# Designing a nanobody against a ribonuclease P protein

The target was the ribonuclease P protein component from a Marinimicrobia bacterium.

Target sequence: MKYSLSSADFKYVYSNSKSLLIQEIRYYYLKDQNPQLGFIVSRKYGNSVERNLFKRRCRHKFYELIKNGFPYSIIIKPKAQNIDWNIIKSSLESLNAEIT

Starting nanobody, numbered sequentially along the chain: EVQLVESGGGLVRAGGSLRLSCAASLRTSSIRIRAMGWFRQDPGKEREFVAAIRWSDGDTSYPDSVKGRFTISKDNARNAVYLQMNNLKPEDTAVYYCAVLTSPLTDNTFEIYWGQGTQVTVSS

Computed backbone of the complex, before any changes:
């Protein structure tokens, strides 16, 4: 196969990926037997502390979804600065409801 | 926690060659590089995949549009990748972005970091 199917290849982002914009967060998603979480968080989002907090909160909620059977690999790209925990939770729940 | 520095872009006539370079600076020892690669973008369009190299074994991937003309290589010691672009065509004109895919040592979540881009212009 011309492209590896592993998460090590970037093609999940730019080959036939579906995406949704929910509460200023862009989610790219692909059904996967081994769901994985990826990020695209630019310096425009905030400083390193703020970016790491965003990623940590997303990881926490994503792992909760995976434990409950969420079958998608996703890439999370925030489109606004300093998105708070309540928005992260609600947008991931909305994503789950929309695509499953 | 990752900084990317790209170089090597410029103006070249069709049929010419350019070599792009990109070095990754990891600011923590708690992540590892899984892959590095190159994408390109015209204004108003989505980024197009150009080349990738897997860090563990050096396996490479290319789309048909550049296969046989472009070669990606890596330098593990410098955390760097290079894109040798031969037989360049006007349609190769774009901003070329280096990308790195990292994961924490303790799990397989990943993050994609992008460089600032370097312009490649191929004149006819």
């Amino acid at each position: 196969m011309k492209y590896s199917l592993s998460s090590a290849d970037f093609k999940y982002v730019y080959s036939n990926s579906k995406s949704l914009l929910i509460q200023e967060i862009r989610y790219y998603y692909l059904k996967d037997q081994n769901p994985q979480l990826g990020f695209i968080v630019s310096r425009k989002y905030g400083n390193s502390v703020e970016r790491n907090l965003f990623k940590r909160r997303c990881r926490h909620k994503f792992y909760e979804l995976i434990k409950n059977g969420f079958p998608y690999s996703i890439i999370i790209k925030p489109k606004a600065q300093n998105i708070d925990w309540n928005i992260i939770k609600s947008s991931l729940e909305s994503l789950n409801a929309e695509i499953t | 926690e990752v900084q990317l520095v790209e170089s090597g872009g410029g103006l070249v006539r069709a049929g010419g060659s350019l070599r792009l370079s990109c070095a990754a600076s990891l600011r923590t020892s708690s992540i590892r590089i899984r892959a590095m690669g190159w994408f390109r973008q015209d204004p108003g369009k989505e980024r197009e995949f150009v080349a990738a190299i897997r860090w563990s074994d050096g396996d490479t991937s290319y789309p048909d549009s550049v296969k046989g003309r472009f070669t990606i290589s890596k330098d593990n010691a410098r955390n760097a990748v290079y894109l040798q672009m031969n037989n360049l065509k006007p349609e190769d004109t774009a901003v070329y972005y280096c990308a790195v895919l990292t994961s924490p040592l303790t799990d397989n979540t990943f993050e994609i970091y992008w460089g600032q881009g370097t312009q490649v212009t191929v004149s006819s």

All structures here were computed, and the binding outcomes are predictions drawn from them, not measurements.

## Trial 1

With Gly37 to Tyr, Asp107 to Val and Phe110 to Leu, binding was expected to be weaker than that of the starting design, the first working design. The variant could not be placed reliably. In CDR3, Phe110 had packed against the target's Gln36, Leu37, Gly38 and Ile75, with backbone hydrogen bonds to target Leu37 and Phe39. Leucine may have filled that space less well, or tyrosine may have crowded the target's Phe10, which Gly37 had only grazed.

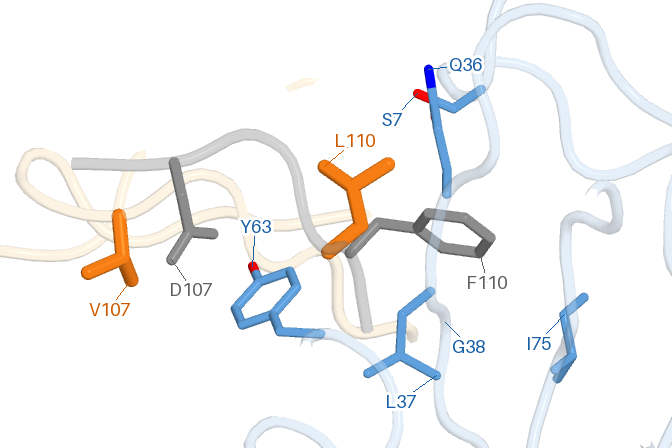
Phe110 to Leu and Asp107 to Val, overlaid on the earlier pose near target Leu37, Tyr63 and Ile75, with old side chains gray, new ones orange and the target blue. Here and below, any dashes link polar atoms that lie close in one sampled model; some don't hold up in repeat predictions, and the text doesn't count them.

## Trial 2

Our model estimated that Arg34 to Lys diminished binding. This CDR1 arginine had only brushed the target's Gln36, and lysine kept its charge, so the contacts offered little explanation for the uncertain pose that followed.

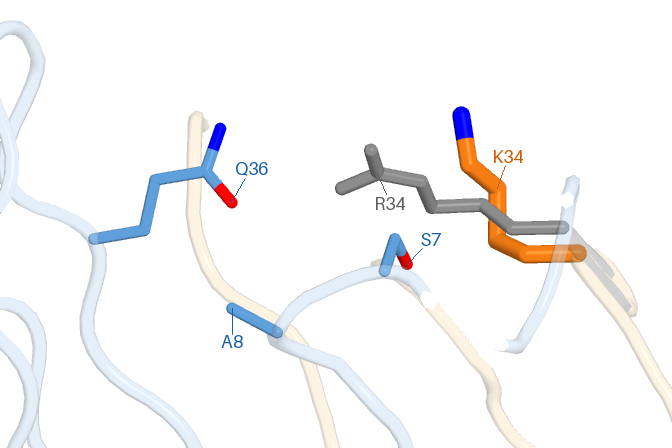
Arg34 to Lys, with target Ser7, Ala8 and Gln36.

## Trial 3

Introducing Arg34 to Ile, Gly37 to Ile, Ala52 to His and Phe110 to Trp sharply lowered predicted affinity. No dependable pose emerged. Phe110 was the only one of these residues firmly engaged, and tryptophan may have been too bulky there, but the other mutations could also have been responsible.

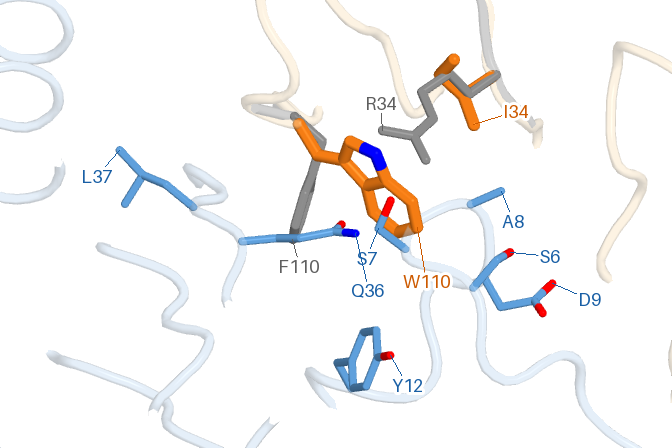
Phe110 to Trp and Arg34 to Ile, overlaid on the earlier pose near target Tyr12, Gln36 and Leu37.

## Trial 4

The Ser30 to Gly variant was predicted to be a stronger binder, and it became the working design. Neither residue made steady contact with the target. Glycine permits more backbone conformations, so it may have helped indirectly by relaxing CDR1.

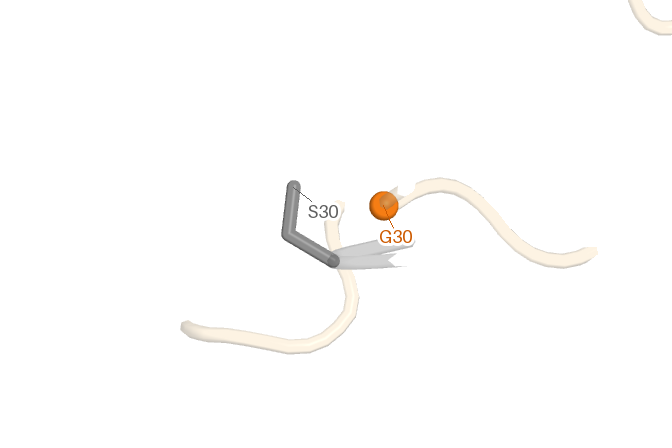
Ser30 to Gly, with no target residue close enough to draw.

## Trial 5

For the variant with Gly37 to Ala, Asp107 to Val and Thr109 to Ser, we expected much weaker binding than the working design's. Thr109 had rested against the target's Leu37 and Arg59, while Gly37 and Asp107 had lightly touched its Phe10 and Arg59, respectively. Without a trustworthy new pose, no single cause could be identified.

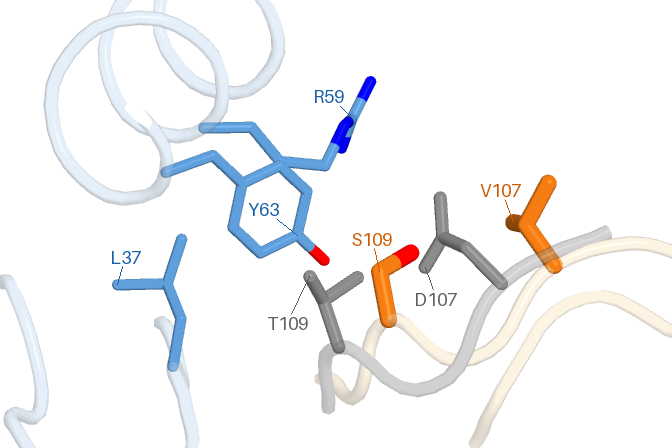
Thr109 to Ser and Asp107 to Val, overlaid on the earlier pose near target Leu37, Arg59 and Tyr63.

## Trial 6

The model estimated that Arg54 to Asp greatly diminished binding. This CDR2 arginine had only skimmed the target's Leu5, Ser6 and Ser7. The mutation reversed a charge, but such faint contacts did not explain why the pose became unreliable.

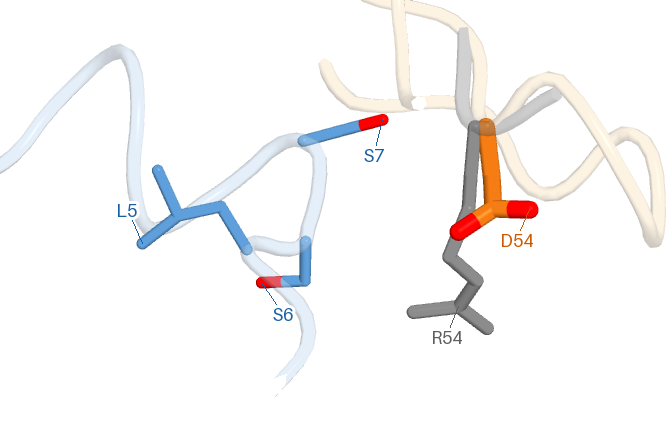
Arg54 to Asp, overlaid on the earlier pose near target Leu5, Ser6 and Ser7.

## Trial 7

Introducing Arg54 to Asp together with Ser103 to His and Asp107 to Val cut predicted affinity steeply. Ser103 had no lasting target contact, and Asp107 only a marginal one. The pose was again uncertain, as it had been with Asp54 alone.

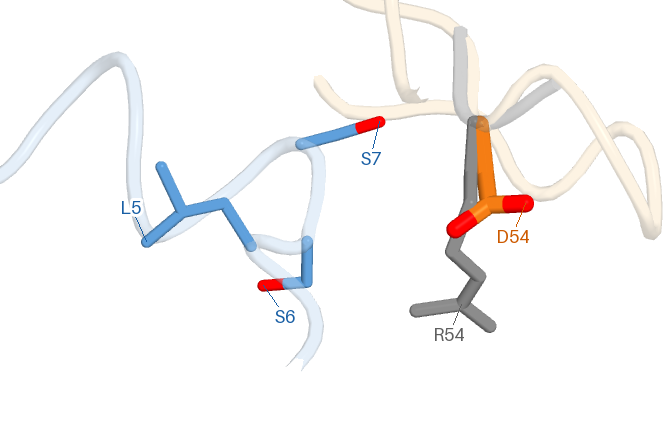
Arg54 to Asp, overlaid on the earlier pose beside target Leu5, Ser6 and Ser7.

## Trial 8

Asp59 to Asn, Leu101 to Tyr and Phe110 to Met together made a much weaker predicted binder. Asp59 had no steady contact, but Leu101 had packed on the target's Phe10, and Phe110 on its Leu37, Gly38 and Ile75. A larger, more polar tyrosine and a flexible methionine may have disturbed these nonpolar patches, though no reliable pose confirmed this.

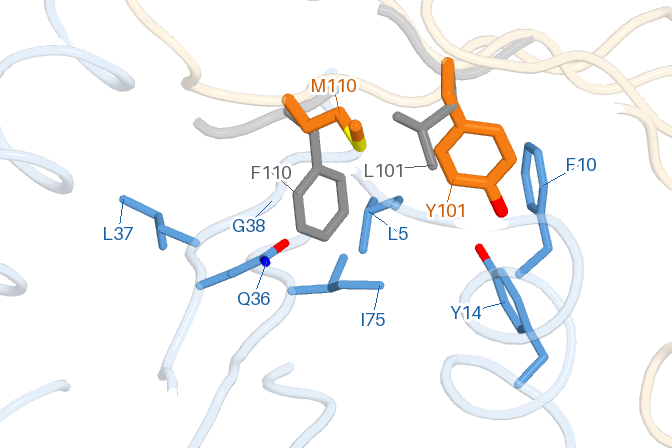
Phe110 to Met and Leu101 to Tyr, overlaid on the earlier pose near target Phe10, Leu37 and Ile75.

## Trial 9

With Ser103 to His alone, binding was expected to be far weaker than the working design's. The serine had not engaged the target, so no lost contact explained the unsettled pose. The larger ring may have shifted CDR3 in this particular sequence.

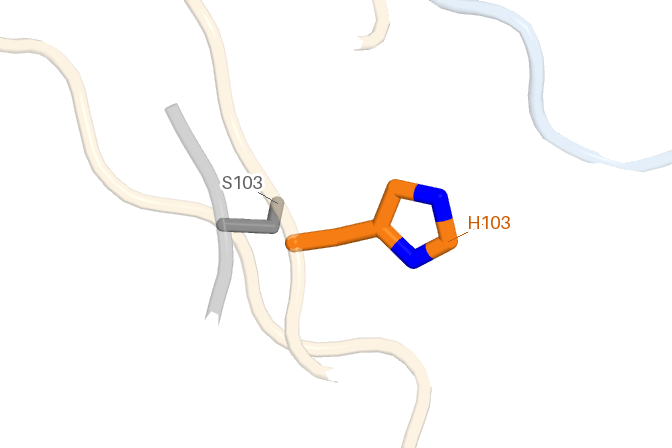
Ser103 to His, with no target residue within drawing distance.

## Trial 10

Our model estimated that Ala52 to Ser, Phe110 to Ile and Glu111 to Trp severely diminished binding. Glu111 had packed against the target's Phe39 and Lys55 and formed a salt bridge with that lysine, which neutral tryptophan cannot do. Losing this bridge and the Phe110 ring together was a plausible reason that no convincing pose appeared.

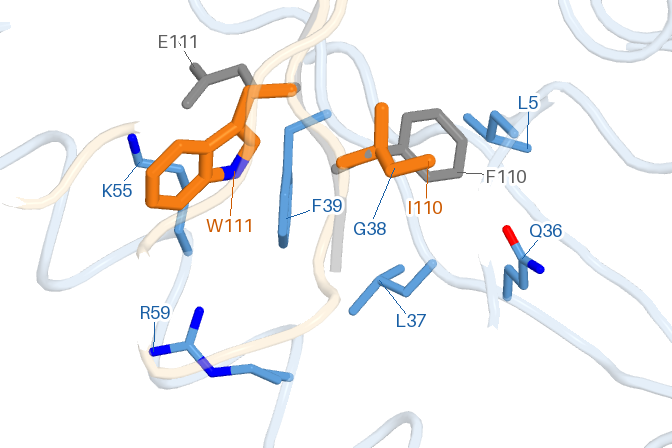
Phe110 to Ile and Glu111 to Trp, overlaid on the earlier pose near target Leu37, Phe39 and Lys55.

## Trial 11

Introducing Asp59 to Asn and Asp107 to Val raised predicted affinity, and both were carried forward. Position 59 in CDR2 still made no steady contact. Val107 packed on the target's Arg59, which aspartate had merely grazed, and the binder's Thr109 gained packing on target Phe39. Valine may have suited the hydrocarbon stretch of the arginine, although neither mutation was tested alone, and both had appeared in losing combinations.

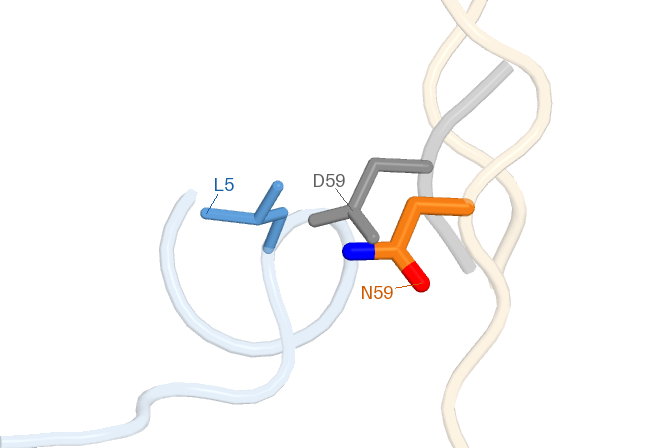
Asp59 to Asn, with target Leu5.

## Trial 12

The variant with Thr102 to Val, Ser103 to His and Thr109 to Ser was a stronger predicted binder, and it became the working design. Positions 102 and 103 had no steady contact before or after, while Ser109 kept threonine's packing on target Leu37, Phe39 and Arg59. The binder's Trp114 gained packing on target Tyr14, and Phe110 lost it on target Tyr12 and Gln36, suggesting a small repositioning. His103 had been costly alone, so its effect apparently depended on the surrounding sequence.

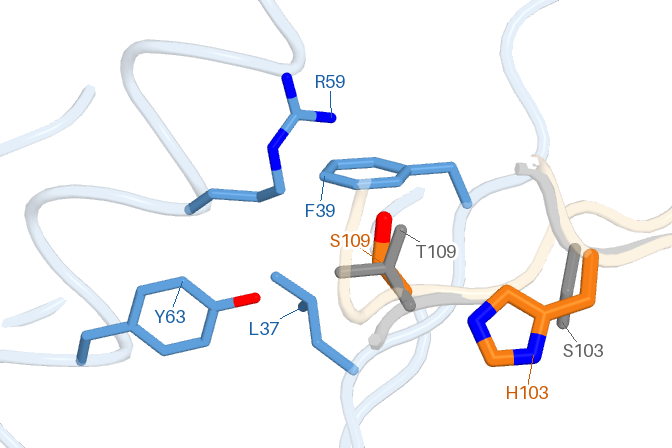
Thr109 to Ser and Ser103 to His, with target Leu37, Phe39, Arg59 and Tyr63.

## Trial 13

For Asp57 to Ser, we expected binding far below the working design's. This CDR2 aspartate had no steady target contact, leaving the variant's doubtful pose unexplained.

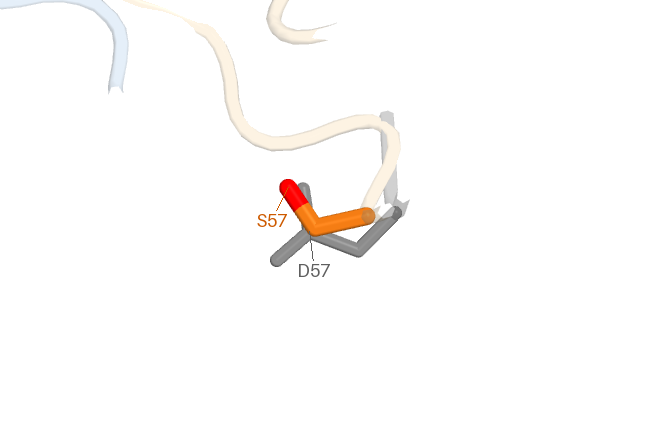
Asp57 to Ser, overlaid on the earlier pose, with no target residue near enough to draw.

## Trial 14

The model estimated that Gly37 to Ala, Arg54 to Asp, Asp57 to Ser and Leu105 to Thr boosted binding, and all were kept. Ala37 packed on the target's Phe10, perhaps because its methyl group filled a small gap left by glycine. Asp54 only brushed target Leu5, and positions 57 and 105 remained unengaged.

Asp54 and Ser57 had each been strongly unfavorable alone. Together they moved a negative charge within CDR2, which may have been better tolerated, but no one mutation could be credited.

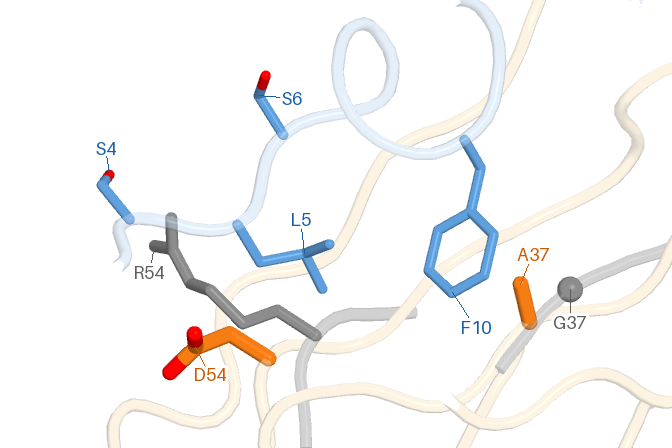
Arg54 to Asp and Gly37 to Ala, with target Ser4, Leu5, Ser6 and Phe10.

## Trial 15

Introducing Arg34 to Ser, Asn108 to Ile and Phe110 to Met greatly lowered predicted affinity, leaving no dependable pose. Arg34 had only skimmed target Tyr3 and Leu5, and Asn108 target Tyr63. The well-packed Phe110 was a natural suspect, but changing Arg34 alone had also hurt in trial 2.

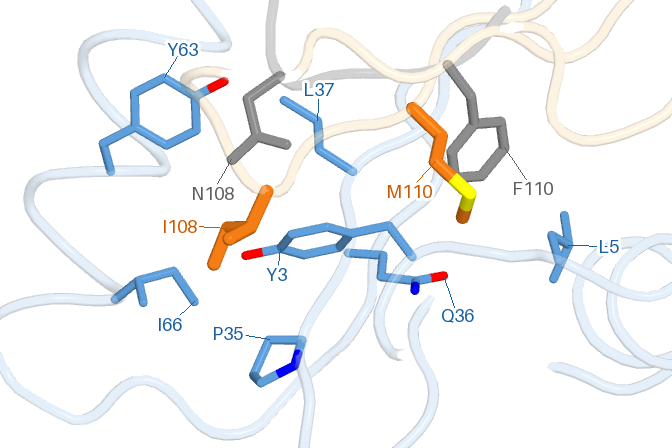
Phe110 to Met and Asn108 to Ile, with target residues including Gln36, Leu37 and Tyr63.

## Trial 16

Ser109 to Ala with Ile112 to Leu gave a far weaker predicted binder, again without a secure pose. Ser109 had packed on target Leu37, Phe39 and Arg59, while Ile112 had packed on target Ile40 and made a backbone hydrogen bond with target Phe39. Serine's hydroxyl may have mattered, as may isoleucine's branching near the backbone, which favors an extended strand.

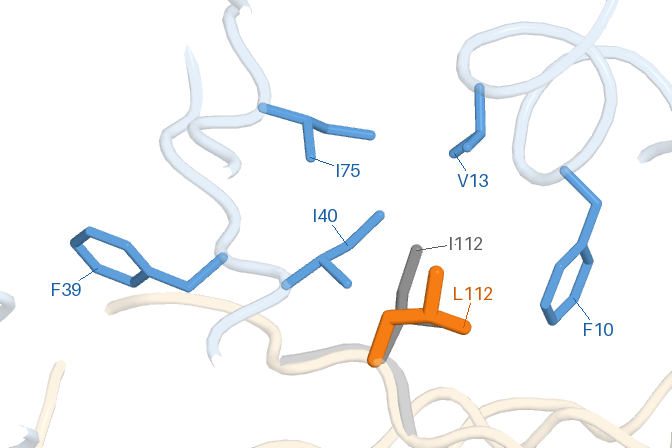
Ile112 to Leu, overlaid on the earlier pose near target Phe39, Ile40 and Ile75.

## What this target wants from a binder

The best design came from trial 14 and accumulated the mutations of trials 4, 11, 12 and 14. It had a confidently modeled interface and was predicted to bind far better than the start.

Final sequence: EVQLVESGGGLVRAGGSLRLSCAASLRTSGIRIRAMAWFRQDPGKEREFVAAIDWSSGNTSYPDSVKGRFTISKDNARNAVYLQMNNLKPEDTAVYYCAVLVHPTTVNSFEIYWGQGTQVTVSS

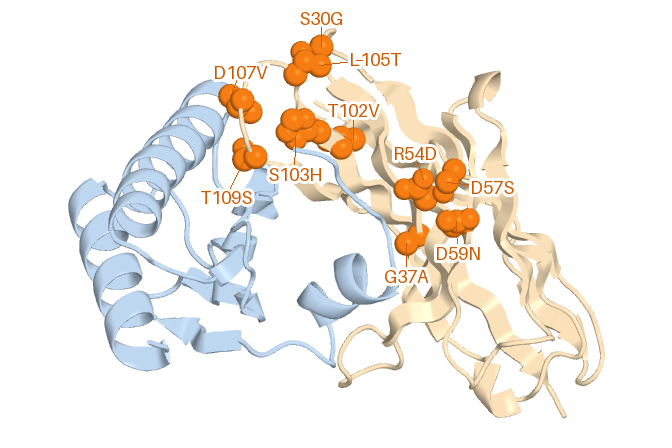
The final complex, with the target pale blue, the binder pale orange and side chains that differ from the start as orange spheres.

The predictions favored a CDR3 lying along the target's strand, with Phe110 and Ile112 providing backbone hydrogen bonds and nonpolar packing. Beside them, they favored a small serine or threonine at 109, an acidic Glu111 facing target Lys55, and Val107 against target Arg59.

On the target's nearby helix, the favored design surrounded Phe10 with nonpolar Ala35, Ala37, Phe39, Ala99 and Leu101, while the binder's Phe39, Arg47 and Trp114 covered Tyr14. Its Phe49 packed on target Ser7 and Lys11. Polar contacts completed the final model: binder Glu1 formed salt bridges with target Arg43 and Arg51, and binder Ser61 and His103 hydrogen-bonded to target Ser7 and Tyr3, respectively.

The predictions argued against replacing the binder's Arg34. They also disfavored every variant that replaced Phe110, Glu111, Ile112 or Leu101, or put a bulky residue at 37, although those mutations always came with others. Binder positions 54, 57 and 103 were best judged in combination, since mutations that lost alone later belonged to winning sets.